# Side-chain preferences of a nanobody against NapD

NapD is a gammaproteobacterial chaperone that assists maturation of periplasmic nitrate reductase. The site considered here spans the face of its β-sheet and a helical stretch near its C-terminus.

Target sequence: MTEILHIASFIVRHREPGASALDDFLTGAPQMQCVARADGRSIVLCEGESETELMQAIDALQALQGVLGVSLVYHHAEPRDELLQEIEP

Starting nanobody (VHH): QVQLVETGGGLVQPGGSLKLSCAASGSKLIFYVMGWYRQAPGKQRELVATMLLGGATLSEDSVKGRFTISRDNAKNTVYLQMNSLKPEDTAVYYCNAVRSGGGIKQYWGQGTQVTVSS

This is the structural model for those sequences.
């Protein structure tokens, strides 16, 4: 059947140097992107093909210099085709 | 091709309230991280509040307790309730929608002016 896509949102808590470490890391991780940042917190969206990939992403983010913690605040898995559909007006 | 249209800006006295609306077409907002940003003249655009996938919210410390982001899924609209407004809140407010799934897609509205002045 259709490939299952996992979508997750992380809150990455960090000190000021952690923002640079996070940005550098994300340059090499196209499945993840920082979409918002305020007051030492960065919202990272992540997509993967399995829950294991999402957990590995959390571990990698937690290992970055200046990162104080990573929280998974949303996780959803569904067929890729359904997730990519756009709504007609 | 998501289109975002902000409304609800205006002139208000200090201590007053405004409710901004961001109406979306072209996709359901439940699939997006929604955000409100603001930009005052001569300053960088800054995040004000965001609603994460699943509905959890996050606000910048300077507006916590005063601004609330919410969403009406039936109207495909996200709101920013702004209370206890201060002159420092004067800015153009922008709606932002970001989605993952087959690549990152990001959309911005054109902005609505909020002016807090005596």
């Amino acid at each position: 059947m259709t490939e299952i896509l996992h979508i997750a949102s992380f809150i990455v808590r960090h000190r000021e140097p952690g923002a640079s470490a996070l940005d550098d890391f994300l340059t090499g991780a196209p499945q993840m992107q920082c979409v918002a940042r305020a007051d030492g917190r960065s919202i990272v969206l992540c997509e993967g093909e399995s829950e294991t990939e999402l957990m590995q992403a959390i571990d990698a983010l937690q290992a970055l210099q200046g990162v104080l913690g990573v929280s998974l605040v949303y996780h959803h898995a569904e067929p890729r085709d359904e997730l990519l559909q756009e709504i007609e007006p | 091709q998501v289109q975002l249209v902000e409304t609800g800006g205006g002139l208000v006295q200090p201590g007053g309230s405004l409710k901004l609306s961001c109406a979306a077409s072209g996709s359901k907002l439940i699939f997006y991280v929604m955000g409100w940003y603001r930009q005052a003249p001569g300053k960088q655009r800054e995040l004000v509040a965001t609603m994460l996938l699943g509905g959890a919210t996050l606000s910048e410390d300077s507006v916590k307790g005063r601004f609330t982001i919410s969403r009406d899924n039936a109207k495909n609209t996200v709101y920013l309730q702004m209370n206890s407004l201060k002159p420092e809140d004067t800015a153009v407010y922008y709606c932002n929608a970001v989605r993952s799934g087959g690549g990152i897609k990001q959309y911005w509205g054109q902005g609505t002016q909020v002016t807090v002045s005596s």

Residues are numbered sequentially along each chain, not by an antibody scheme. All structures and outcomes here are computational predictions rather than laboratory measurements.

In the starting design, which is the first lead, CDR2 lies on the target's I11, I43, V73 and Y74. CDR3 crosses the target's I7, V35, L45 and E47, while CDR1 reaches its I87. Each variant is built on the current lead and compared with it.

## CDR1 and CDR3 beside the target's helix

With L29R+S100A, predicted affinity rises sharply. Binder L29 has no steady contact, whereas R29 forms a salt bridge with the target's E78 and rests against its L83. Binder A100 keeps the serine's contact with target I7 but loses L45. The pose also shifts, bringing binder Y32 onto target I7, L45 and Y74 while breaking polar links to target R41. Arginine plausibly suits this mix of acidic and greasy residues, but neither mutation is tested alone. This variant becomes the current lead.

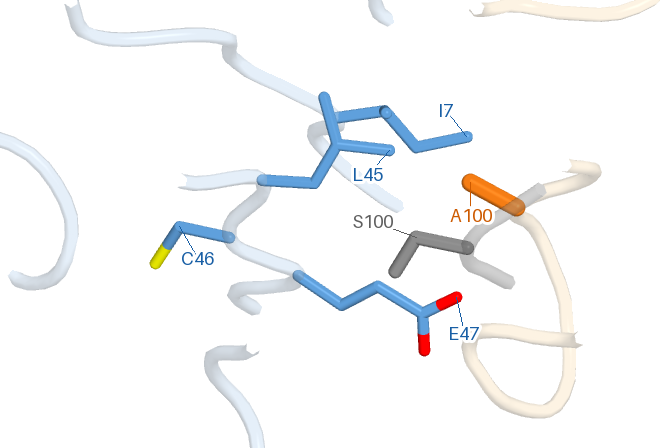
S100A near target I7, L45, C46 and E47, with the old side chain gray, the new one orange and target residues blue. The close-ups each come from a single predicted structure, whose polar contacts are dashed; the text follows the consensus of the predictions, so the two can differ.

G102D is expected to enhance affinity. The glycine only grazes target L5, E47 and L84, while the aspartate settles against L84. Elsewhere, binder S27 and Y32 gain hydrogen bonds to target E86 and H76, and binder R29 moves from target L83 to L84. The aspartate makes no salt bridge, so the benefit may come from how the loops sit. G102D is carried forward.

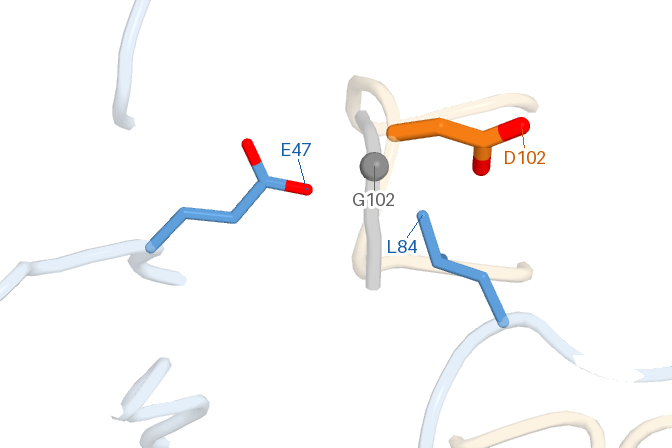
G102D with target E47 and L84.

## Contacts across the three loops

L58G+D102Y is predicted to impair binding severely. In CDR2, L58 covers target A36, R37, A38, R41 and I43, and glycine gives all of this up. Binder Y102 retains target L84 and adds I87, but the hydrogen bonds from binder S27 and Y32 disappear. Removing the leucine's broad packing is a likely cause, although the tyrosine may share the blame. The lead stays.

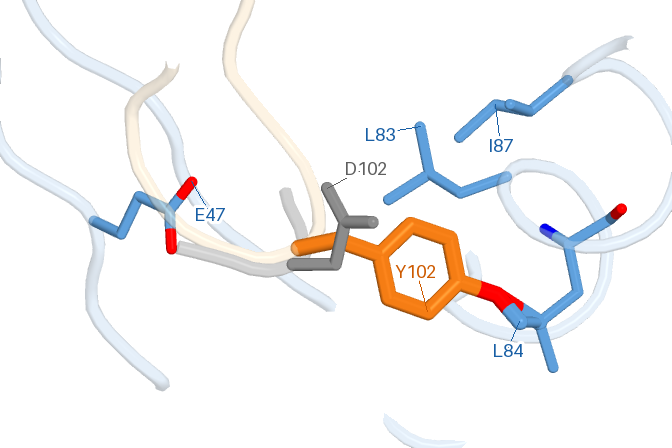
D102Y with target E47, L83, L84 and I87.

V33A leaves predicted affinity essentially unchanged and is not kept. This CDR1 valine only brushes target V35, and alanine has no steady contact, so there seems to be little packing to lose.

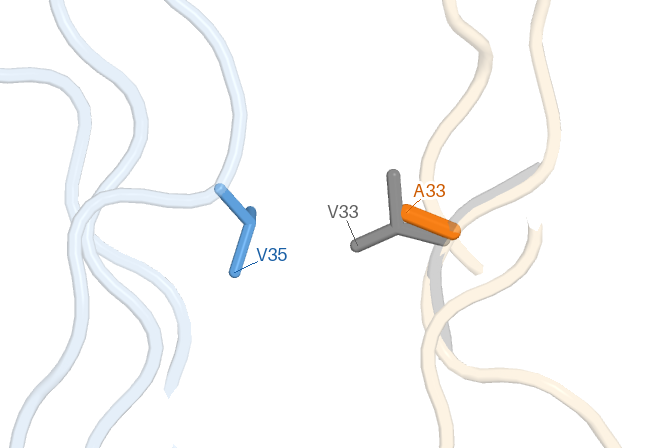
V33A beside target V35.

Y32F makes no clear difference to predicted binding. Phenylalanine preserves the tyrosine's packing on target I7, L45 and Y74, replaces the hydrogen bond to H76 with simple contact, and reaches L83. The hydroxyl appears dispensable, and the lead is unchanged.

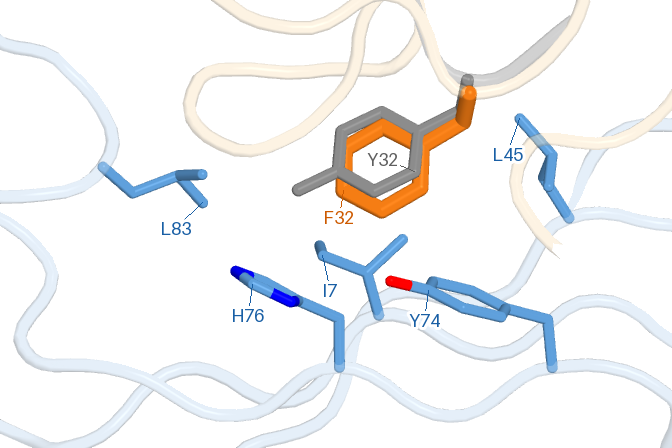
Y32F among target I7, L45, Y74, H76 and L83.

For K28H+G54Y, expected affinity stays about level. Binder H28 keeps the lysine's backbone hydrogen bond to target E86 and its contact with I87, and adds P89. In CDR2, Y54 lies against target Y74, which glycine hardly reaches, while binder R99 gains a salt bridge to target E86. These extra contacts bring no evident net benefit, and neither mutation is retained.

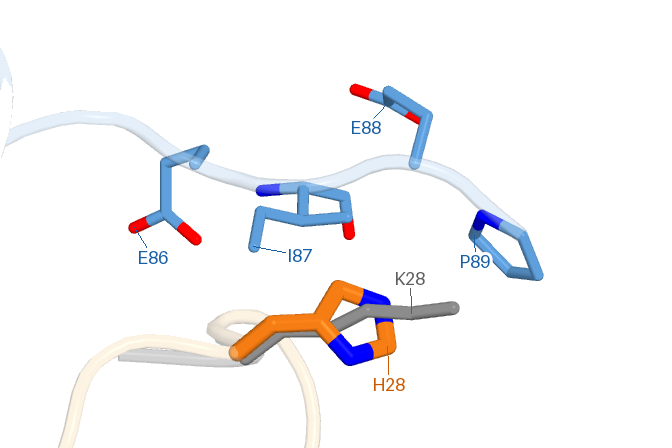
K28H beside target E86, I87, E88 and P89.

## CDR3 and CDR2 over the sheet

N96S has little effect on predicted affinity. The asparagine at the base of CDR3 is only in slight contact with target V35, and serine has no steady partner. Binder R99 gains a salt bridge to target E86 while binder Q106 loses its hydrogen bond to target Q33. The position looks peripheral, and the lead keeps N96.

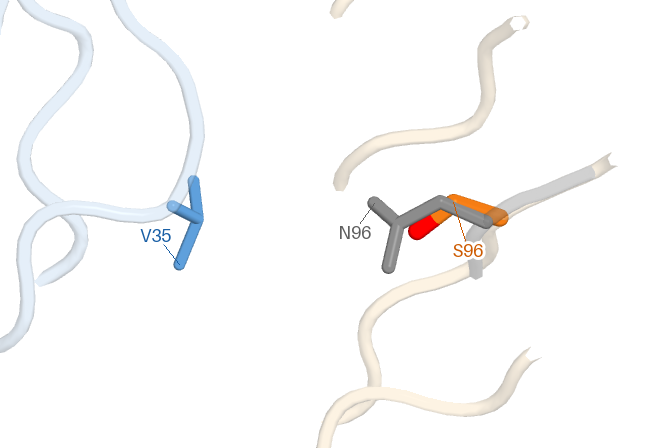
N96S near target V35.

Predicted affinity falls steeply with A100R+Q106D. Binder R100 still touches target I7 and adds a salt bridge with E47, while D106 loses the glutamine's hydrogen bond to target Q33. Binder K28 and R29 also lose contacts with the target's helix. Arginine may crowd a spot where alanine fits, or another negative charge may be unwelcome on this acidic target. The pair is discarded despite its new salt bridge.

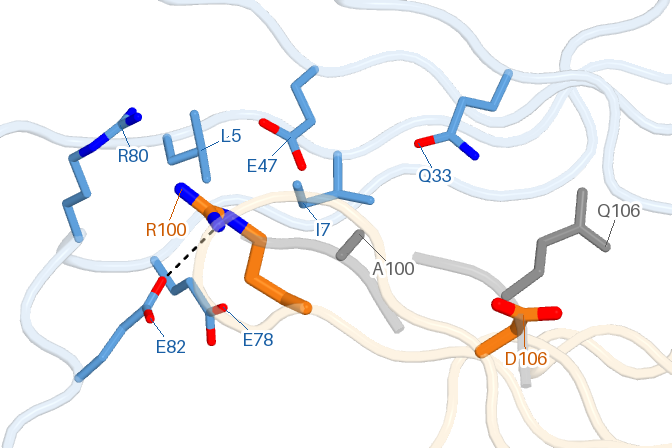
A100R+Q106D with target I7, Q33, E47 and their neighbors.

Q106M is predicted to bind about as well as the current lead, which remains in place. Methionine cannot reproduce the hydrogen bond to target Q33 and only skims Q33 and V35. That bond seems to contribute little, so its loss alone is unlikely to explain the previous variant.

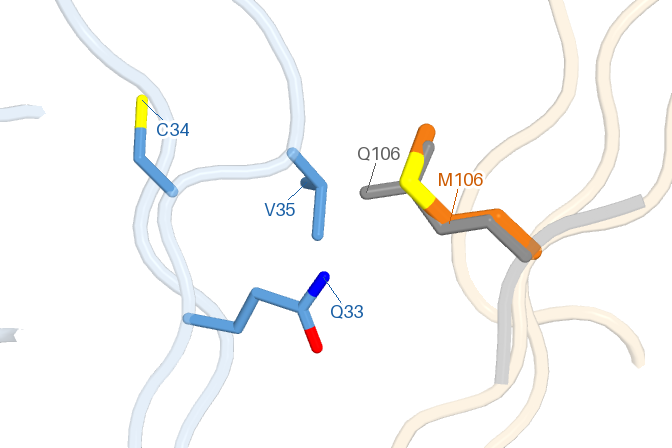
Q106M beside target Q33, C34 and V35.

L52F+G101M is expected to reduce affinity greatly and is set aside. Binder F52 keeps the leucine's contacts with target I43 and V73 but loses S9. Binder M101 spreads over target L5, H6, I7 and E78, retaining the backbone hydrogen bond to E47 but not the one to R80. Binder K28 also lets go of target E86 and I87. Added bulk at either position could be disturbing the fit.

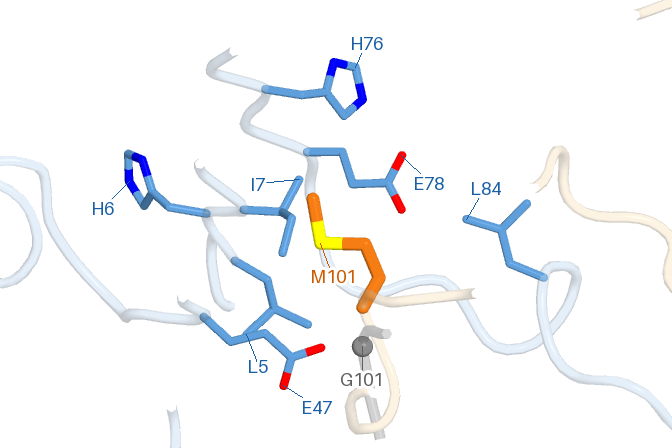
G101M with target L5, H6, I7, E47, E78 and nearby residues.

With Q106L, predicted affinity holds steady. Like methionine, leucine trades the hydrogen bond to target Q33 for glancing contact with Q33 and V35. The position appears to tolerate nonpolar side chains without gaining from them, and Q106 stays.

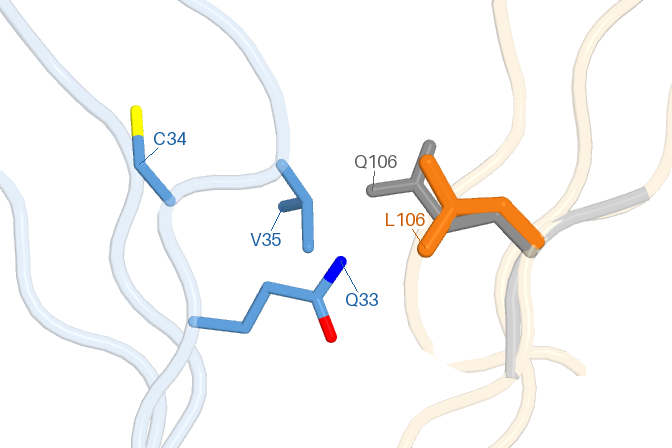
Q106L beside target Q33, C34 and V35.

## The sheet face and its edges

Y32G produces no appreciable change in predicted binding, although it removes the ring's contacts with target I7, L45, Y74 and H76. Binder R29 picks up a salt bridge with target E78 and packing on L83, and binder K28 rearranges against target E86. These adjustments may compensate for the missing ring. The variant is not adopted.

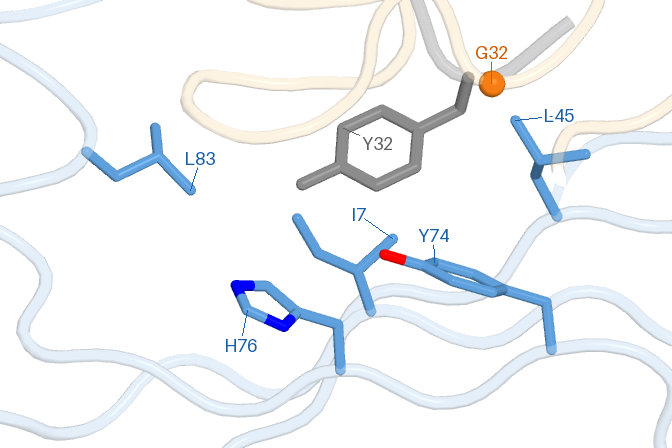
Y32G with target I7, L45, Y74, H76 and L83.

I104R is predicted to impair binding. The CDR3 isoleucine nestles against target M32, Q33, L45 and E47. Arginine keeps Q33 but otherwise turns to hydrogen bonding with the target backbone at L26, A29 and M32, and several CDR1 links to target E86 vanish. The polar bonds apparently do not repay the lost packing, so the lead keeps I104.

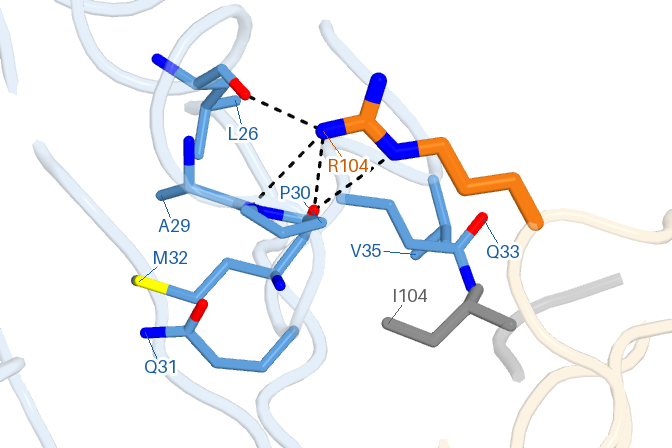
I104R near target L26, A29, M32 and Q33.

L52Y brings a large drop in predicted affinity. Tyrosine donates or accepts a hydrogen bond at target S9 and touches Y74, but abandons the leucine's contacts with I43 and V73. CDR1 also loses hydrogen bonds to target E86 and H76. Together with the variant containing L52F, this suggests that a compact aliphatic side chain fits this patch better than a ring. L52 is retained.

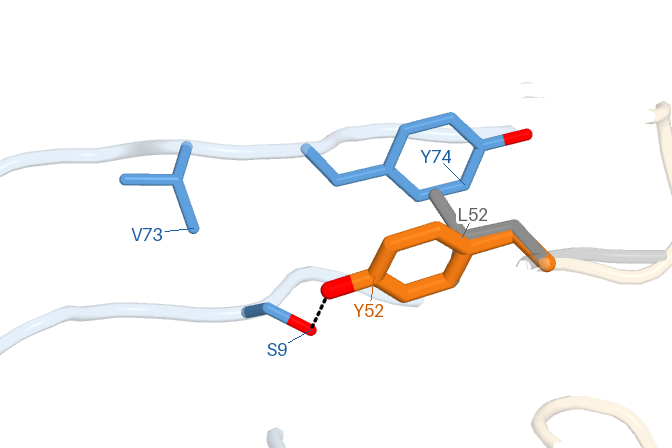
L52Y with target S9, V73 and Y74, the old binder overlaid on the new pose.

A100L+I104L is expected to reduce affinity substantially, leaving the lead as it is. Binder L100 finds no partner beyond target I7, and L104 keeps only Q33 of the isoleucine's contacts. The backbone hydrogen bond from binder G101 to target E47 breaks as well. Crowding at 100 and altered branching at 104 are both plausible causes, and this variant cannot separate them.

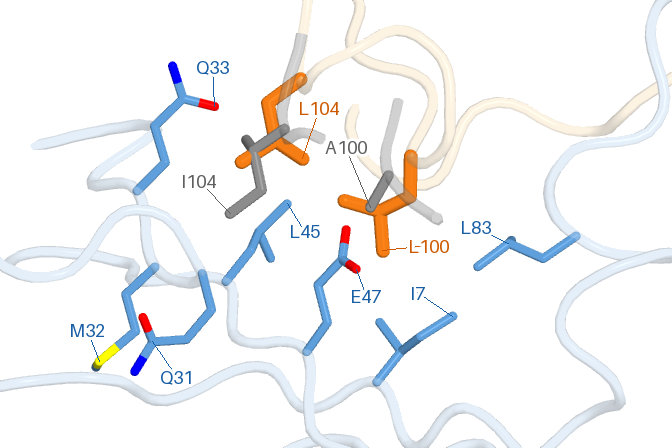
A100L+I104L with target I7, M32, Q33, L45, E47 and their neighbors.

## CDR1 between sheet and helix

Predicted affinity is much the same with K28R, which is not carried forward. Arginine repeats the lysine's backbone hydrogen bond to target E86 and its contact with I87. A bond made through the backbone may explain why lysine, histidine and arginine all seem acceptable here.

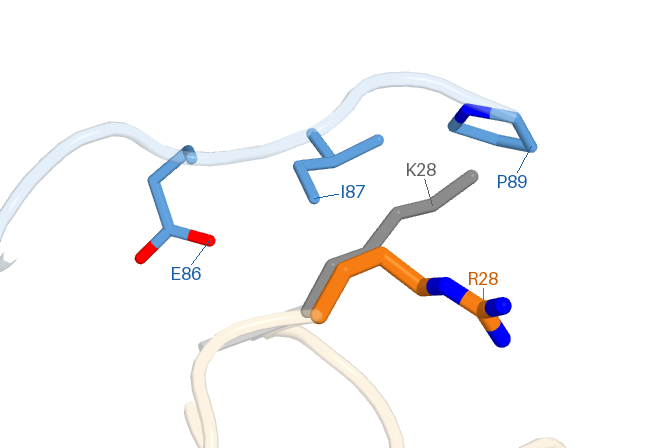
K28R beside target E86, I87 and P89.

Y32N is predicted to improve binding and becomes the current lead. Asparagine only lightly touches target I7 and L45, giving up the tyrosine's packing and its hydrogen bond to H76. Binder S27 and K28 lose their links to the helix, but R29 now forms salt bridges with target E78 and E86 and lies on L83. The gain may come from this seating of R29. Removing the ring is not enough, since the glycine variant, which does not gain the E86 salt bridge, shows no predicted benefit.

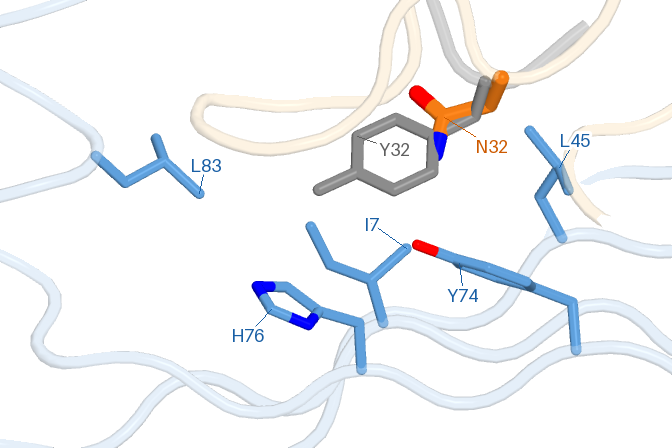
Y32N with target I7, L45, Y74, H76 and L83.

## The assembled interface

The best design overall carries L29R+Y32N+S100A+G102D. Its predicted affinity is far above that of the start, and its interface is modelled with confidence.

Final sequence: QVQLVETGGGLVQPGGSLKLSCAASGSKRIFNVMGWYRQAPGKQRELVATMLLGGATLSEDSVKGRFTISRDNAKNTVYLQMNSLKPEDTAVYYCNAVRAGDGIKQYWGQGTQVTVSS

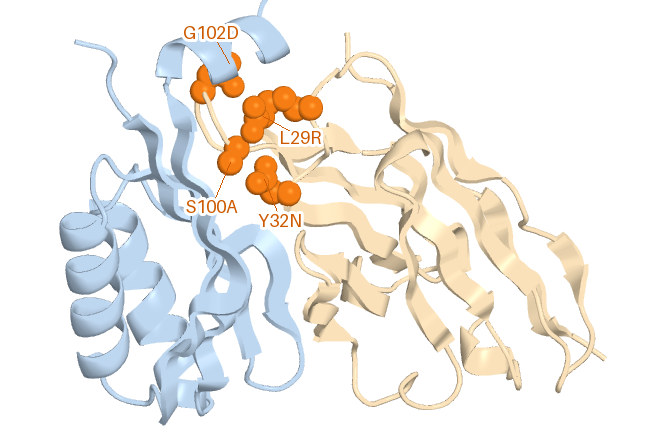
The whole final complex, with the target pale blue, the binder pale orange and side chains that differ from the start as orange spheres.

## What NapD asks of a binder

On the sheet, the predictions favor aliphatic side chains: binder L52 against target I43, and binder I104 against target M32, Q33, L45 and E47. Binder L58 covers target A36 to A38, R41 and I43, and is worth preserving, though it is changed only in a pair. Small residues at binder 100 and 101 look safest on similarly paired evidence, with the backbones of G101 and G103 bonding to target E47.

At the helix, the predictions favor aspartate over glycine at binder 102 and a design with arginine at 29, pairing with target E78 and E86. At binder 32, asparagine is preferred to either an aromatic ring or glycine. Binder positions 28, 33, 54, 96 and 106 appear tolerant, though aspartate at 106 remains suspect.

The changes to avoid are aromatics at binder 52, arginine at 104 and, less certainly, bulk at 100 or 101, leucine at 104 and glycine at 58. In these models, a new hydrogen bond or salt bridge is a poor trade when it displaces existing packing.